# A helical minibinder against a bacterial acylneuraminate cytidylyltransferase

The target was a bacterial acylneuraminate cytidylyltransferase, and the starting design was a 75-residue minibinder that faced it with two helices. All structures and binding outcomes here were computed, not measured.

Target sequence: MSTVACIFARAGSKGIPNKNIQTFSGKPLISWSVELALQIRQINEVFVSTDSEEIAEIARMAGATIPFIRPSELATDTSPEWDSWQHFINYLTDKDGRLPDVFLSLPATAPLRSTIDVENCLNEFKKGGADFVIGITPSQRNPYYNMVKKGEDNQVNLVIQQVEKYSRRQDTPEIFDLTTICYVGKPSTILTKNSIFEGKVAGVEIPRERAIDIDTELDFQIAEFLFKSKANQ

Starting binder sequence: MRDLDRWRLRLAFIRVLKALRNYIELRRDYDRARRGDPRVSREELRRLRRGVGHRLQEVADDLRRFLRILFRIRR

Computed backbone of the complex, before any changes:
Amino acid sequence: MSTVACIFARAGSKGIPNKNIQTFSGKPLISWSVELALQIRQINEVFVSTDSEEIAEIARMAGATIPFIRPSELATDTSPEWDSWQHFINYLTDKDGRLPDVFLSLPATAPLRSTIDVENCLNEFKKGGADFVIGITPSQRNPYYNMVKKGEDNQVNLVIQQVEKYSRRQDTPEIFDLTTICYVGKPSTILTKNSIFEGKVAGVEIPRERAIDIDTELDFQIAEFLFKSKANQ
Amino acid sequence: MRDLDRWRLRLAFIRVLKALRNYIELRRDYDRARRGDPRVSREELRRLRRGVGHRLQEVADDLRRFLRILFRIRR
């Protein structure tokens, strides 16, 4: 069974300039995801898809395979990441003469993931019955109770307004956040569908302290603090 | 000698082992298809053979990378 991992990293970023290669606890951010993926026995190959020669060289130094430089039209602010997944899967099919058995995406923006988190997602996928597995974490927010949409004139309303089904907060569905810890998927479904949720998706629960996704400078600082706290143990 | 150097060497070696496993597995699939599956076209066999060649080159490249790191440490 062939499992391929790819880190999708473009040069452009809105929140933190050059985020993927910014130093995180002594190494470029992307290097942590590459090195973690290399440690996982279930992963046959570790790739980086990027539009940037600078990112490519850093990833190559960390031990990733750089199969191509990603076409620029797949690396704009509006390019769906899904198109990059399909581009990568098509590349592999041409290279090996067949599809890989398992596709794995490990975004660089989740540097606190552990090998156990990825292994749990892979094991859940291998049970069969799902087209995709994603990492989830219990939400601190609930769209039935304490999340609102802002309308005109600063008015706010609950994101999901329940009129009839739930009389009490304890009766609401359990709510989870999506994480960027791990995406596992069927290559054939990626090529034939338009999004993850067009397939059957299973969730694997991830501890919140490992599920941080770096989007802002504050996220970066929090993640680095948590990382250093573990390193001192 | 140094923990970072040992870590980099370990990862490079793991990558060689992964490349070798990938080559062996694809070679087995190619040999099986070549030997006796009448459903496999000549075009499919050519694609598999090219894949096997690419995997062998990857083994050589990864081994070279490992040795380059090893040489740097032993200096």

On the binder's first helix, Trp7 and Leu11 met the target helix bearing Glu35 and Gln39. Binder Arg15, Lys18, Arg21 and Asn22 hydrogen-bonded to the target's backbone at Gly63 and Ala64 and along the loop from Ile40 to Asn44. Binder Asp29 paired with target Arg98, while Arg55 and Glu58 on the second helix faced target Glu45, Lys95 and Asp96.

Each trial altered the baseline, meaning the best design up to that point, and was compared with it.

## Trial 1: E58Q

Binder Glu58 formed a salt bridge with target Lys95 but lay near the like-charged Glu45. The model said that E58Q left binding about the same, and the baseline stood. Gln58 only grazed Glu45, and binder Arg55 lost its pairing with that residue. Removing a repulsion may have offset the lost attractions.

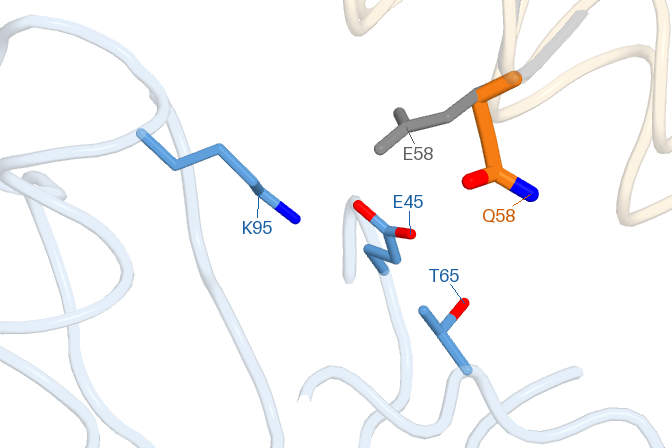
E58Q near target Glu45, Thr65 and Lys95, with the old side chain gray, the new one orange and the target's residues blue. In every panel, a dashed line is a polar contact in that particular model; some don't hold up in repeat predictions, and the text doesn't count them.

## Trial 2: R21D

Arg21, on the binder's first helix, hydrogen-bonded to the backbone of target Arg41. There was reason to expect that R21D made binding far weaker, and it was discarded. The variant could not be placed reliably on the target. Aspartate is short and cannot donate a hydrogen bond to a backbone carbonyl, which probably cost this attachment.

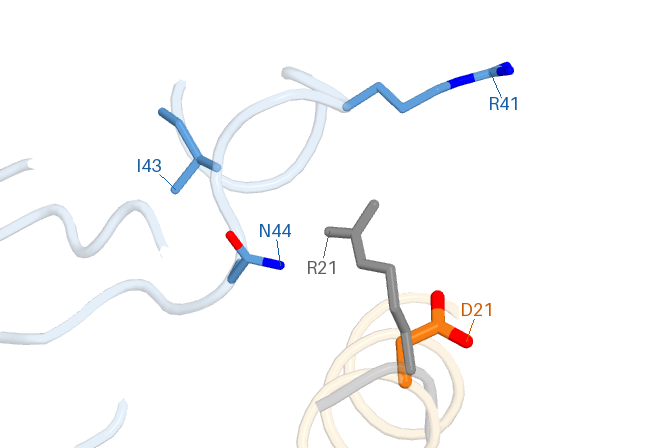
R21D beside target Arg41, Ile43 and Asn44.

## Trial 3: R47Y

Arg47, on the binder's second helix, rested against target Gly97. R47Y versus the baseline gave a large predicted advantage to the baseline. No trustworthy arrangement of the complex emerged. A rigid ring may suit this loop less than a flexible, charged chain, but so modest a contact does not explain the size of the loss.

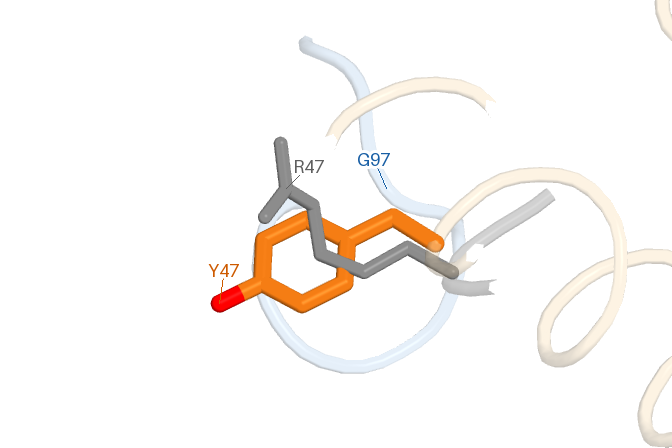
R47Y beside target Gly97.

## Trial 4: L11Y

Leu11, on the binder's first helix, lay against target Glu35. Once L11Y was in the sequence, predicted affinity was lower, and leucine was kept. The variant's position on the target was uncertain. Tyrosine may have been too bulky for the space between the two proteins' helices.

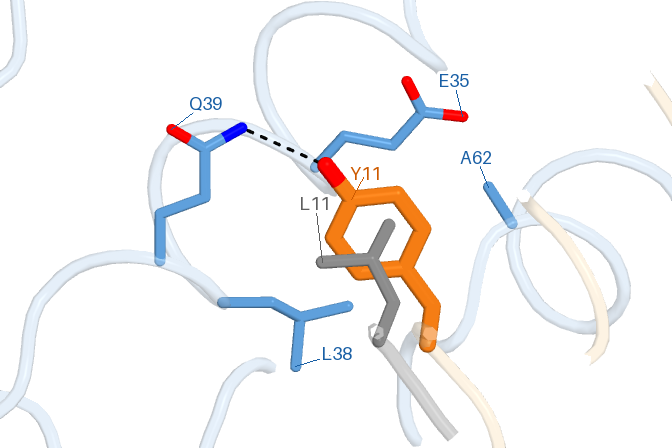
L11Y among target Glu35, Leu38, Gln39 and Ala62.

## Trial 5: L26R

Leu26, farther along the binder's first helix, just reached target Asp96 and Arg98. Versus the baseline, L26R was predicted to bind better, and it became the new baseline.

Arg26 lay along both residues and formed a salt bridge with Asp96, despite the nearby positive charge of Arg98. Elsewhere, binder Arg15 settled against target Leu38, and binder Arg65 bonded to the backbone of target Arg60. A long side chain with a polar tip probably suited this charged loop better than leucine did.

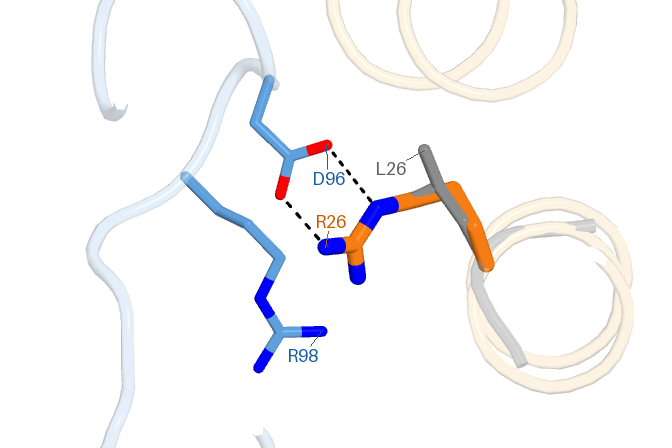
L26R beside target Asp96 and Arg98.

## Trial 6: G51F

Gly51, on the binder's second helix, made glancing contact with target Lys95 and Asp96. Upon G51F, the complex was predicted to form less readily, and the substitution was dropped. Phe51 covered Lys95, Asp96 and Gly97, but binder Arg15 lost its contact with target Leu38 and its bond to the Ala64 backbone. The ring may have acted as a wedge, adding local contact while shifting the other helix.

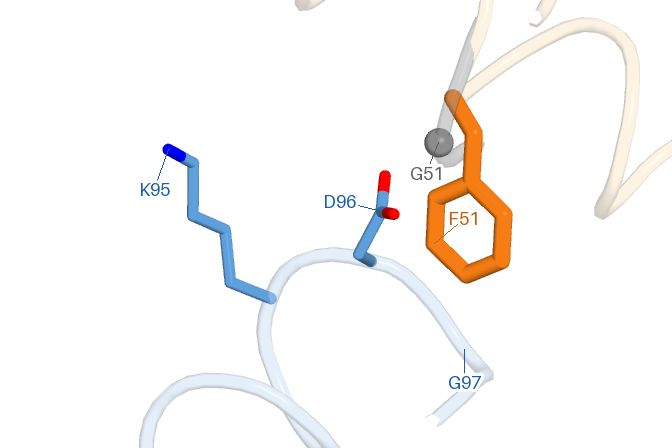
G51F beside target Lys95, Asp96 and Gly97.

## Trial 7: R65F

Arg65, on the binder's second helix, hydrogen-bonded to the backbone of target Arg60 and Met61. The model said that R65F weakened the interface, so arginine stayed. Phe65 merely brushed Arg60. Exposed carbonyls near the end of a helix welcome hydrogen-bond donors, and phenylalanine's lack of one was the likely cost.

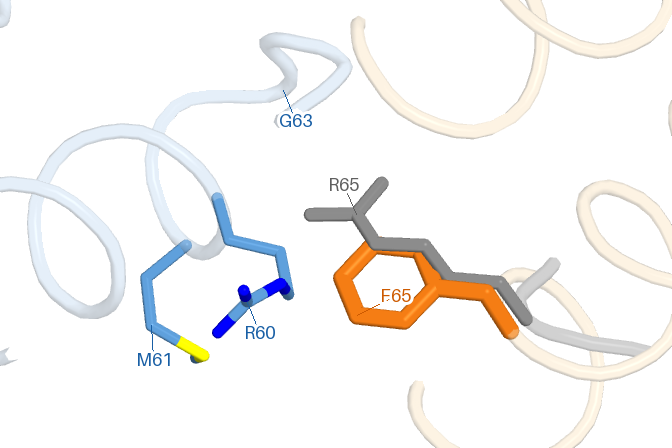
R65F near target Arg60, Met61 and Gly63.

## Trial 8: W7F, R8K, E44Q and G51A

Binder Trp7 hydrogen-bonded to target Glu35 and leaned on Glu35 and Gln39. Binder Arg8 and Glu44 had no lasting contact with the target, and Gly51 skimmed target Lys95 and Asp96. There was reason to expect that W7F, R8K, E44Q and G51A together made binding stronger, and all four entered the baseline.

Phe7 stayed against Glu35 without the hydrogen bond, Ala51 rested on Asp96, and Lys8 and Gln44 remained unengaged. Binder Lys18 and Arg21 closed onto target Asn44. The gain came even though binder Arg26 lost its salt bridge and binder Arg15 and Arg65 lost hydrogen bonds. Alanine favors helices and might fill a gap too small for phenylalanine, but no single substitution could be credited.

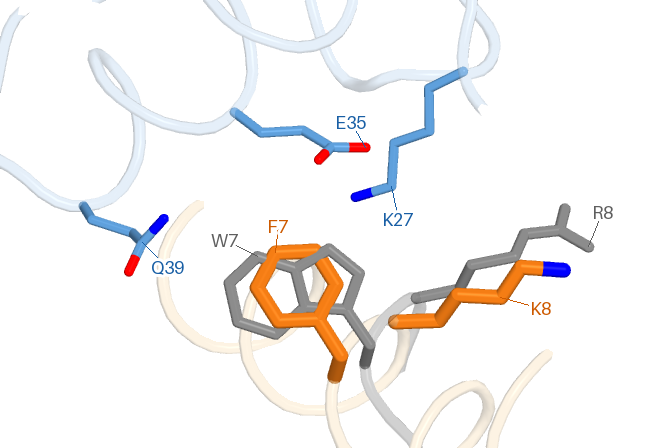
W7F and R8K near target Lys27, Glu35 and Gln39.

## Trial 9: F7E

Binder Phe7 lay against target Glu35. F7E versus the baseline gave the baseline a large predicted advantage, and phenylalanine was retained. The model found no dependable placement for the variant. Glutamate removed the flat surface that both tryptophan and phenylalanine had offered, and probably set one negative charge against another.

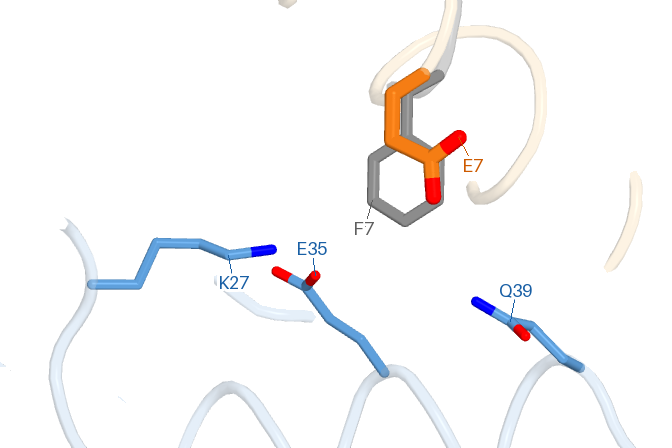
F7E near target Lys27, Glu35 and Gln39.

## Trial 10: R10G, D29R, R47Q and R65Q

Binder Asp29 formed a salt bridge with target Arg98. The three arginines made only light contact: Arg10 with target Gln39, Arg47 with Asp94 and Gly97, and Arg65 with Arg60, Met61 and Gly63. Once R10G, D29R, R47Q and R65Q were in the sequence, predicted affinity was far lower, and none was kept.

The geometry of the complex was left in doubt. D29R would turn an attraction into a repulsion, and glycine could loosen the first helix, but the four effects could not be separated.

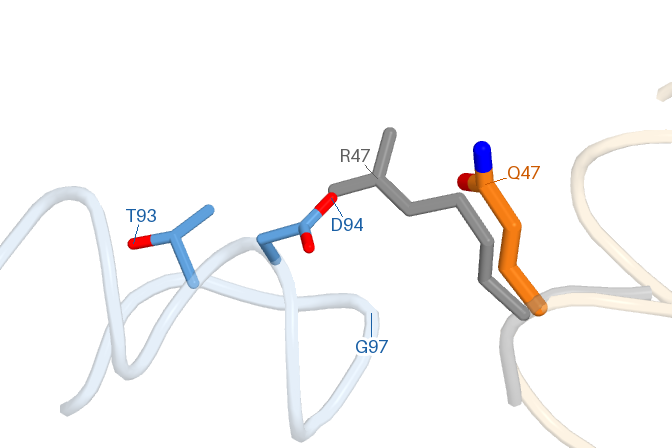
R47Q near target Thr93, Asp94 and Gly97, with the variant laid onto the earlier design's pose.

## Trial 11: R55K

Arg55, on the binder's second helix, formed salt bridges with target Glu45 and Asp96, close to the like-charged Lys95. Versus the baseline, R55K was predicted to bind worse, and it was set aside.

Lys55 paired with Glu45 alone. Binder Leu11 also drew away from target Leu38, and binder Lys18 and Arg21 from target Asn44. Charge alone seemed insufficient, since arginine's broad guanidinium group can span acidic partners that lysine's single amine may not.

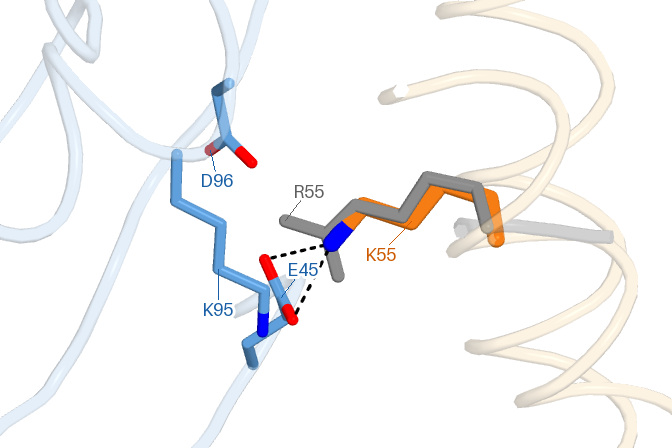
R55K among target Glu45, Lys95 and Asp96.

## Trial 12: I14M, R26H, D29E and E58D

Binder Ile14 grazed target Leu38, and binder Arg26 lay along Asp96 and Arg98. Binder Asp29 paired with Arg98, and Glu58 paired with Lys95 while sitting near Glu45. Upon I14M, R26H, D29E and E58D, the complex was predicted to form less readily, and the baseline was unchanged.

Met14 reached target Gln39 and Glu29 kept the salt bridge, but His26 hardly met the loop and Asp58 lacked the pairing with Lys95. Binder Arg15 left target Leu38, although it and binder Arg65 regained hydrogen bonds. Poorer coverage of the loop was a plausible cause, though this trial isolated no substitution.

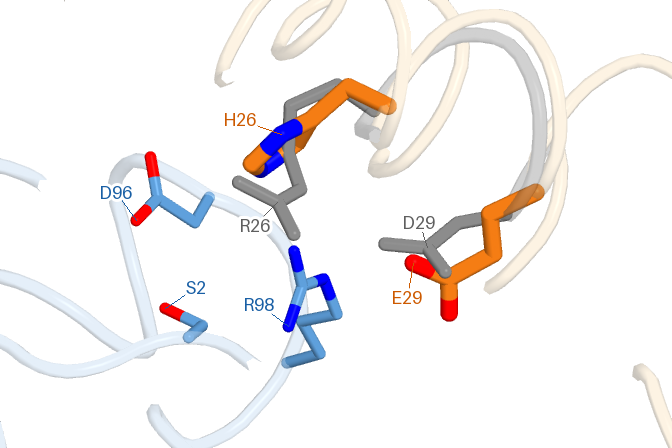
R26H and D29E near target Ser2, Asp96 and Arg98.

## Trial 13: N22L

Asn22, on the binder's first helix, hydrogen-bonded to both the backbone and the side chain of target Asn44. The model said that N22L greatly weakened the interface, so asparagine stayed. No convincing binding mode was found. Leucine is similar in size but cannot form these bonds, which suggests that the site depended on the amide's polarity.

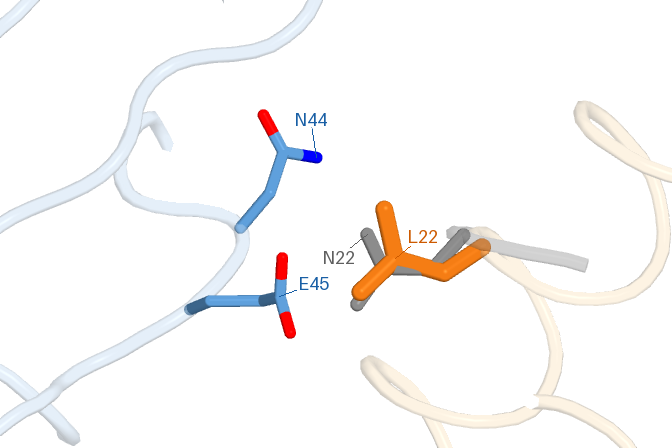
N22L beside target Asn44 and Glu45.

## Trial 14: R10Q

Binder Arg10 only brushed target Gln39. There was reason to expect that R10Q made binding neither appreciably stronger nor weaker, and the baseline stood. Gln10 had no persistent contact with the target. This arginine apparently contributed little, so losing its charge was unlikely to explain trial 10, although glycine there might still have disturbed the helix.

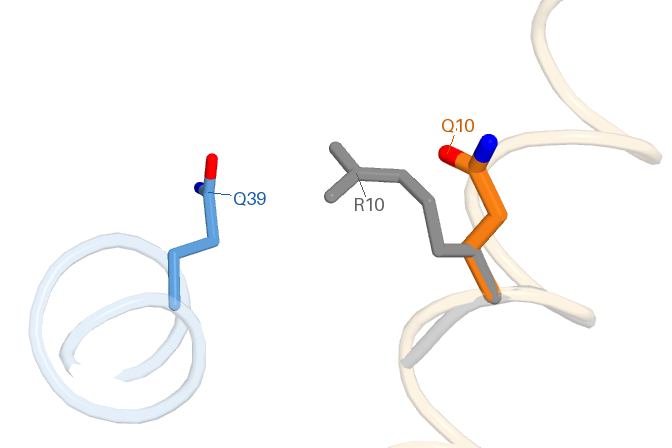
R10Q near target Gln39.

## Trial 15: R21V

Binder Arg21 now bonded to the backbone of target Arg41 and Ile43 and lay against Asn44. R21V versus the baseline gave a large predicted advantage to the baseline, which was kept.

Val21 scarcely reached Asn44, and neighboring binder Asn22 lost its bond to that side chain. Binder Arg15 traded contact with target Leu38 for a bond to Thr65. Valine and aspartate both lack arginine's length and hydrogen-bond donors, the likely common reason for their poor showing.

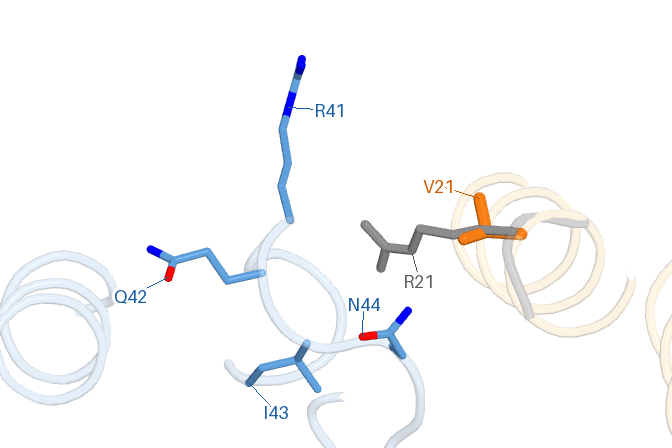
R21V beside target Arg41, Gln42, Ile43 and Asn44.

## Trial 16: R39P

Binder Arg39 sat in the loop between the helices and made no consistent contact with the target. Once R39P was in the sequence, predicted affinity was higher, and the variant became the baseline.

Pro39 also stayed clear of the target, but nearby binder Gln44 gained a hydrogen bond to the backbone of target Gly97. Proline restricts backbone motion and may have steadied the approach to the second helix. Any such effect was indirect.

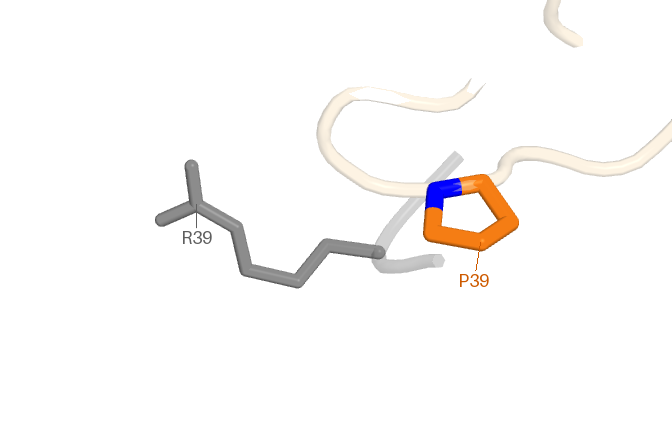
R39P, with the old binder laid onto the new pose and no target residue close enough to be drawn.

## Trial 17: H54N

His54, on the binder's second helix, rested against target Lys95 and hydrogen-bonded to it. Versus the baseline, H54N was predicted to bind about equally well, and histidine remained. Asn54 retained only a slight touch on Lys95, so the histidine's interactions apparently added little net benefit.

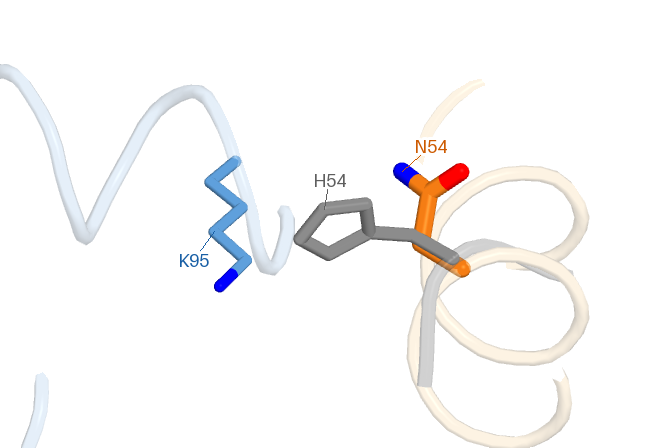
H54N beside target Lys95.

## Trial 18: E58D

Binder Glu58 still paired with target Lys95 and lay near target Glu45. Upon E58D, the complex was predicted to form more readily, and the substitution was adopted.

Asp58 kept both the salt bridge and the nearby like charge, while the hydrogen bond from binder His54 moved to the backbone of Lys95. The shorter acid may have fitted better here, though the contacts changed too little to settle the reason. The same substitution had appeared in the poorer variant of trial 12, without the salt bridge, so a group's outcome need not apply to each member.

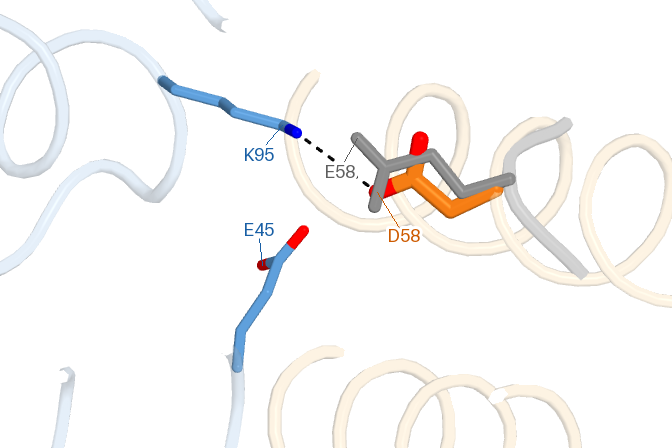
E58D near target Glu45 and Lys95.

## The final design

The best design carried W7F, R8K, L26R, R39P, E44Q, G51A and E58D. It was predicted to bind far better than the starting design, and its interface was modelled with confidence.

Final binder sequence: MRDLDRFKLRLAFIRVLKALRNYIERRRDYDRARRGDPPVSREQLRRLRRAVGHRLQDVADDLRRFLRILFRIRR

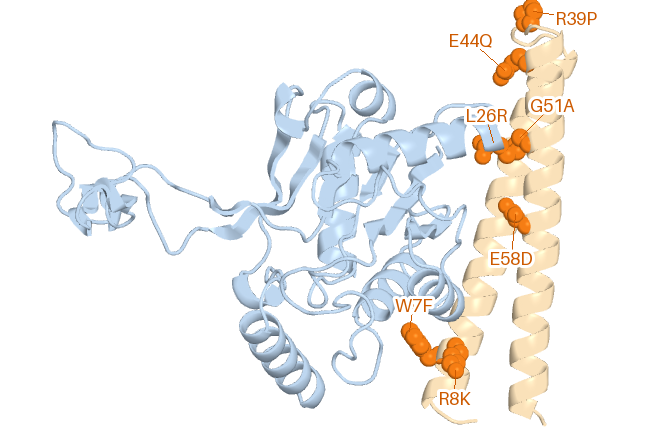
The whole final complex, with the target pale blue, the binder pale orange and the side chains that differ from the start as orange spheres.

## What the target wants from a binder

The predictions favored a first helix that supplied hydrogen bonds to the target's exposed backbone. Binder Arg21 provided a long donor for target Arg41 and Ile43, and binder Asn22 an amide for target Asn44. Binder Arg15 and Lys18 made related bonds, though neither was varied. Against the target helix bearing Glu35, the predictions favored an aromatic ring at binder position 7 and leucine over tyrosine at 11.

Around target Glu45 and the loop from Lys95 to Arg98, they favored arginine at binder positions 26, 47 and 55, a small residue at 51 and aspartate at 58. An acid at 29 paired with target Arg98, but its contribution was never isolated. Binder Arg65 suited the backbone of target Arg60 and Met61, and proline was favored at 39 in the binder's loop. Binder positions 10 and 54 tolerated glutamine and asparagine, respectively.

The changes the predictions disfavored were an acid at binder position 7, short side chains at 21, leucine at 22, lysine at 55, and aromatic rings at 11, 47, 51 and 65. On this largely polar surface, the reach and hydrogen-bonding ability of a side chain appeared to matter more than added bulk.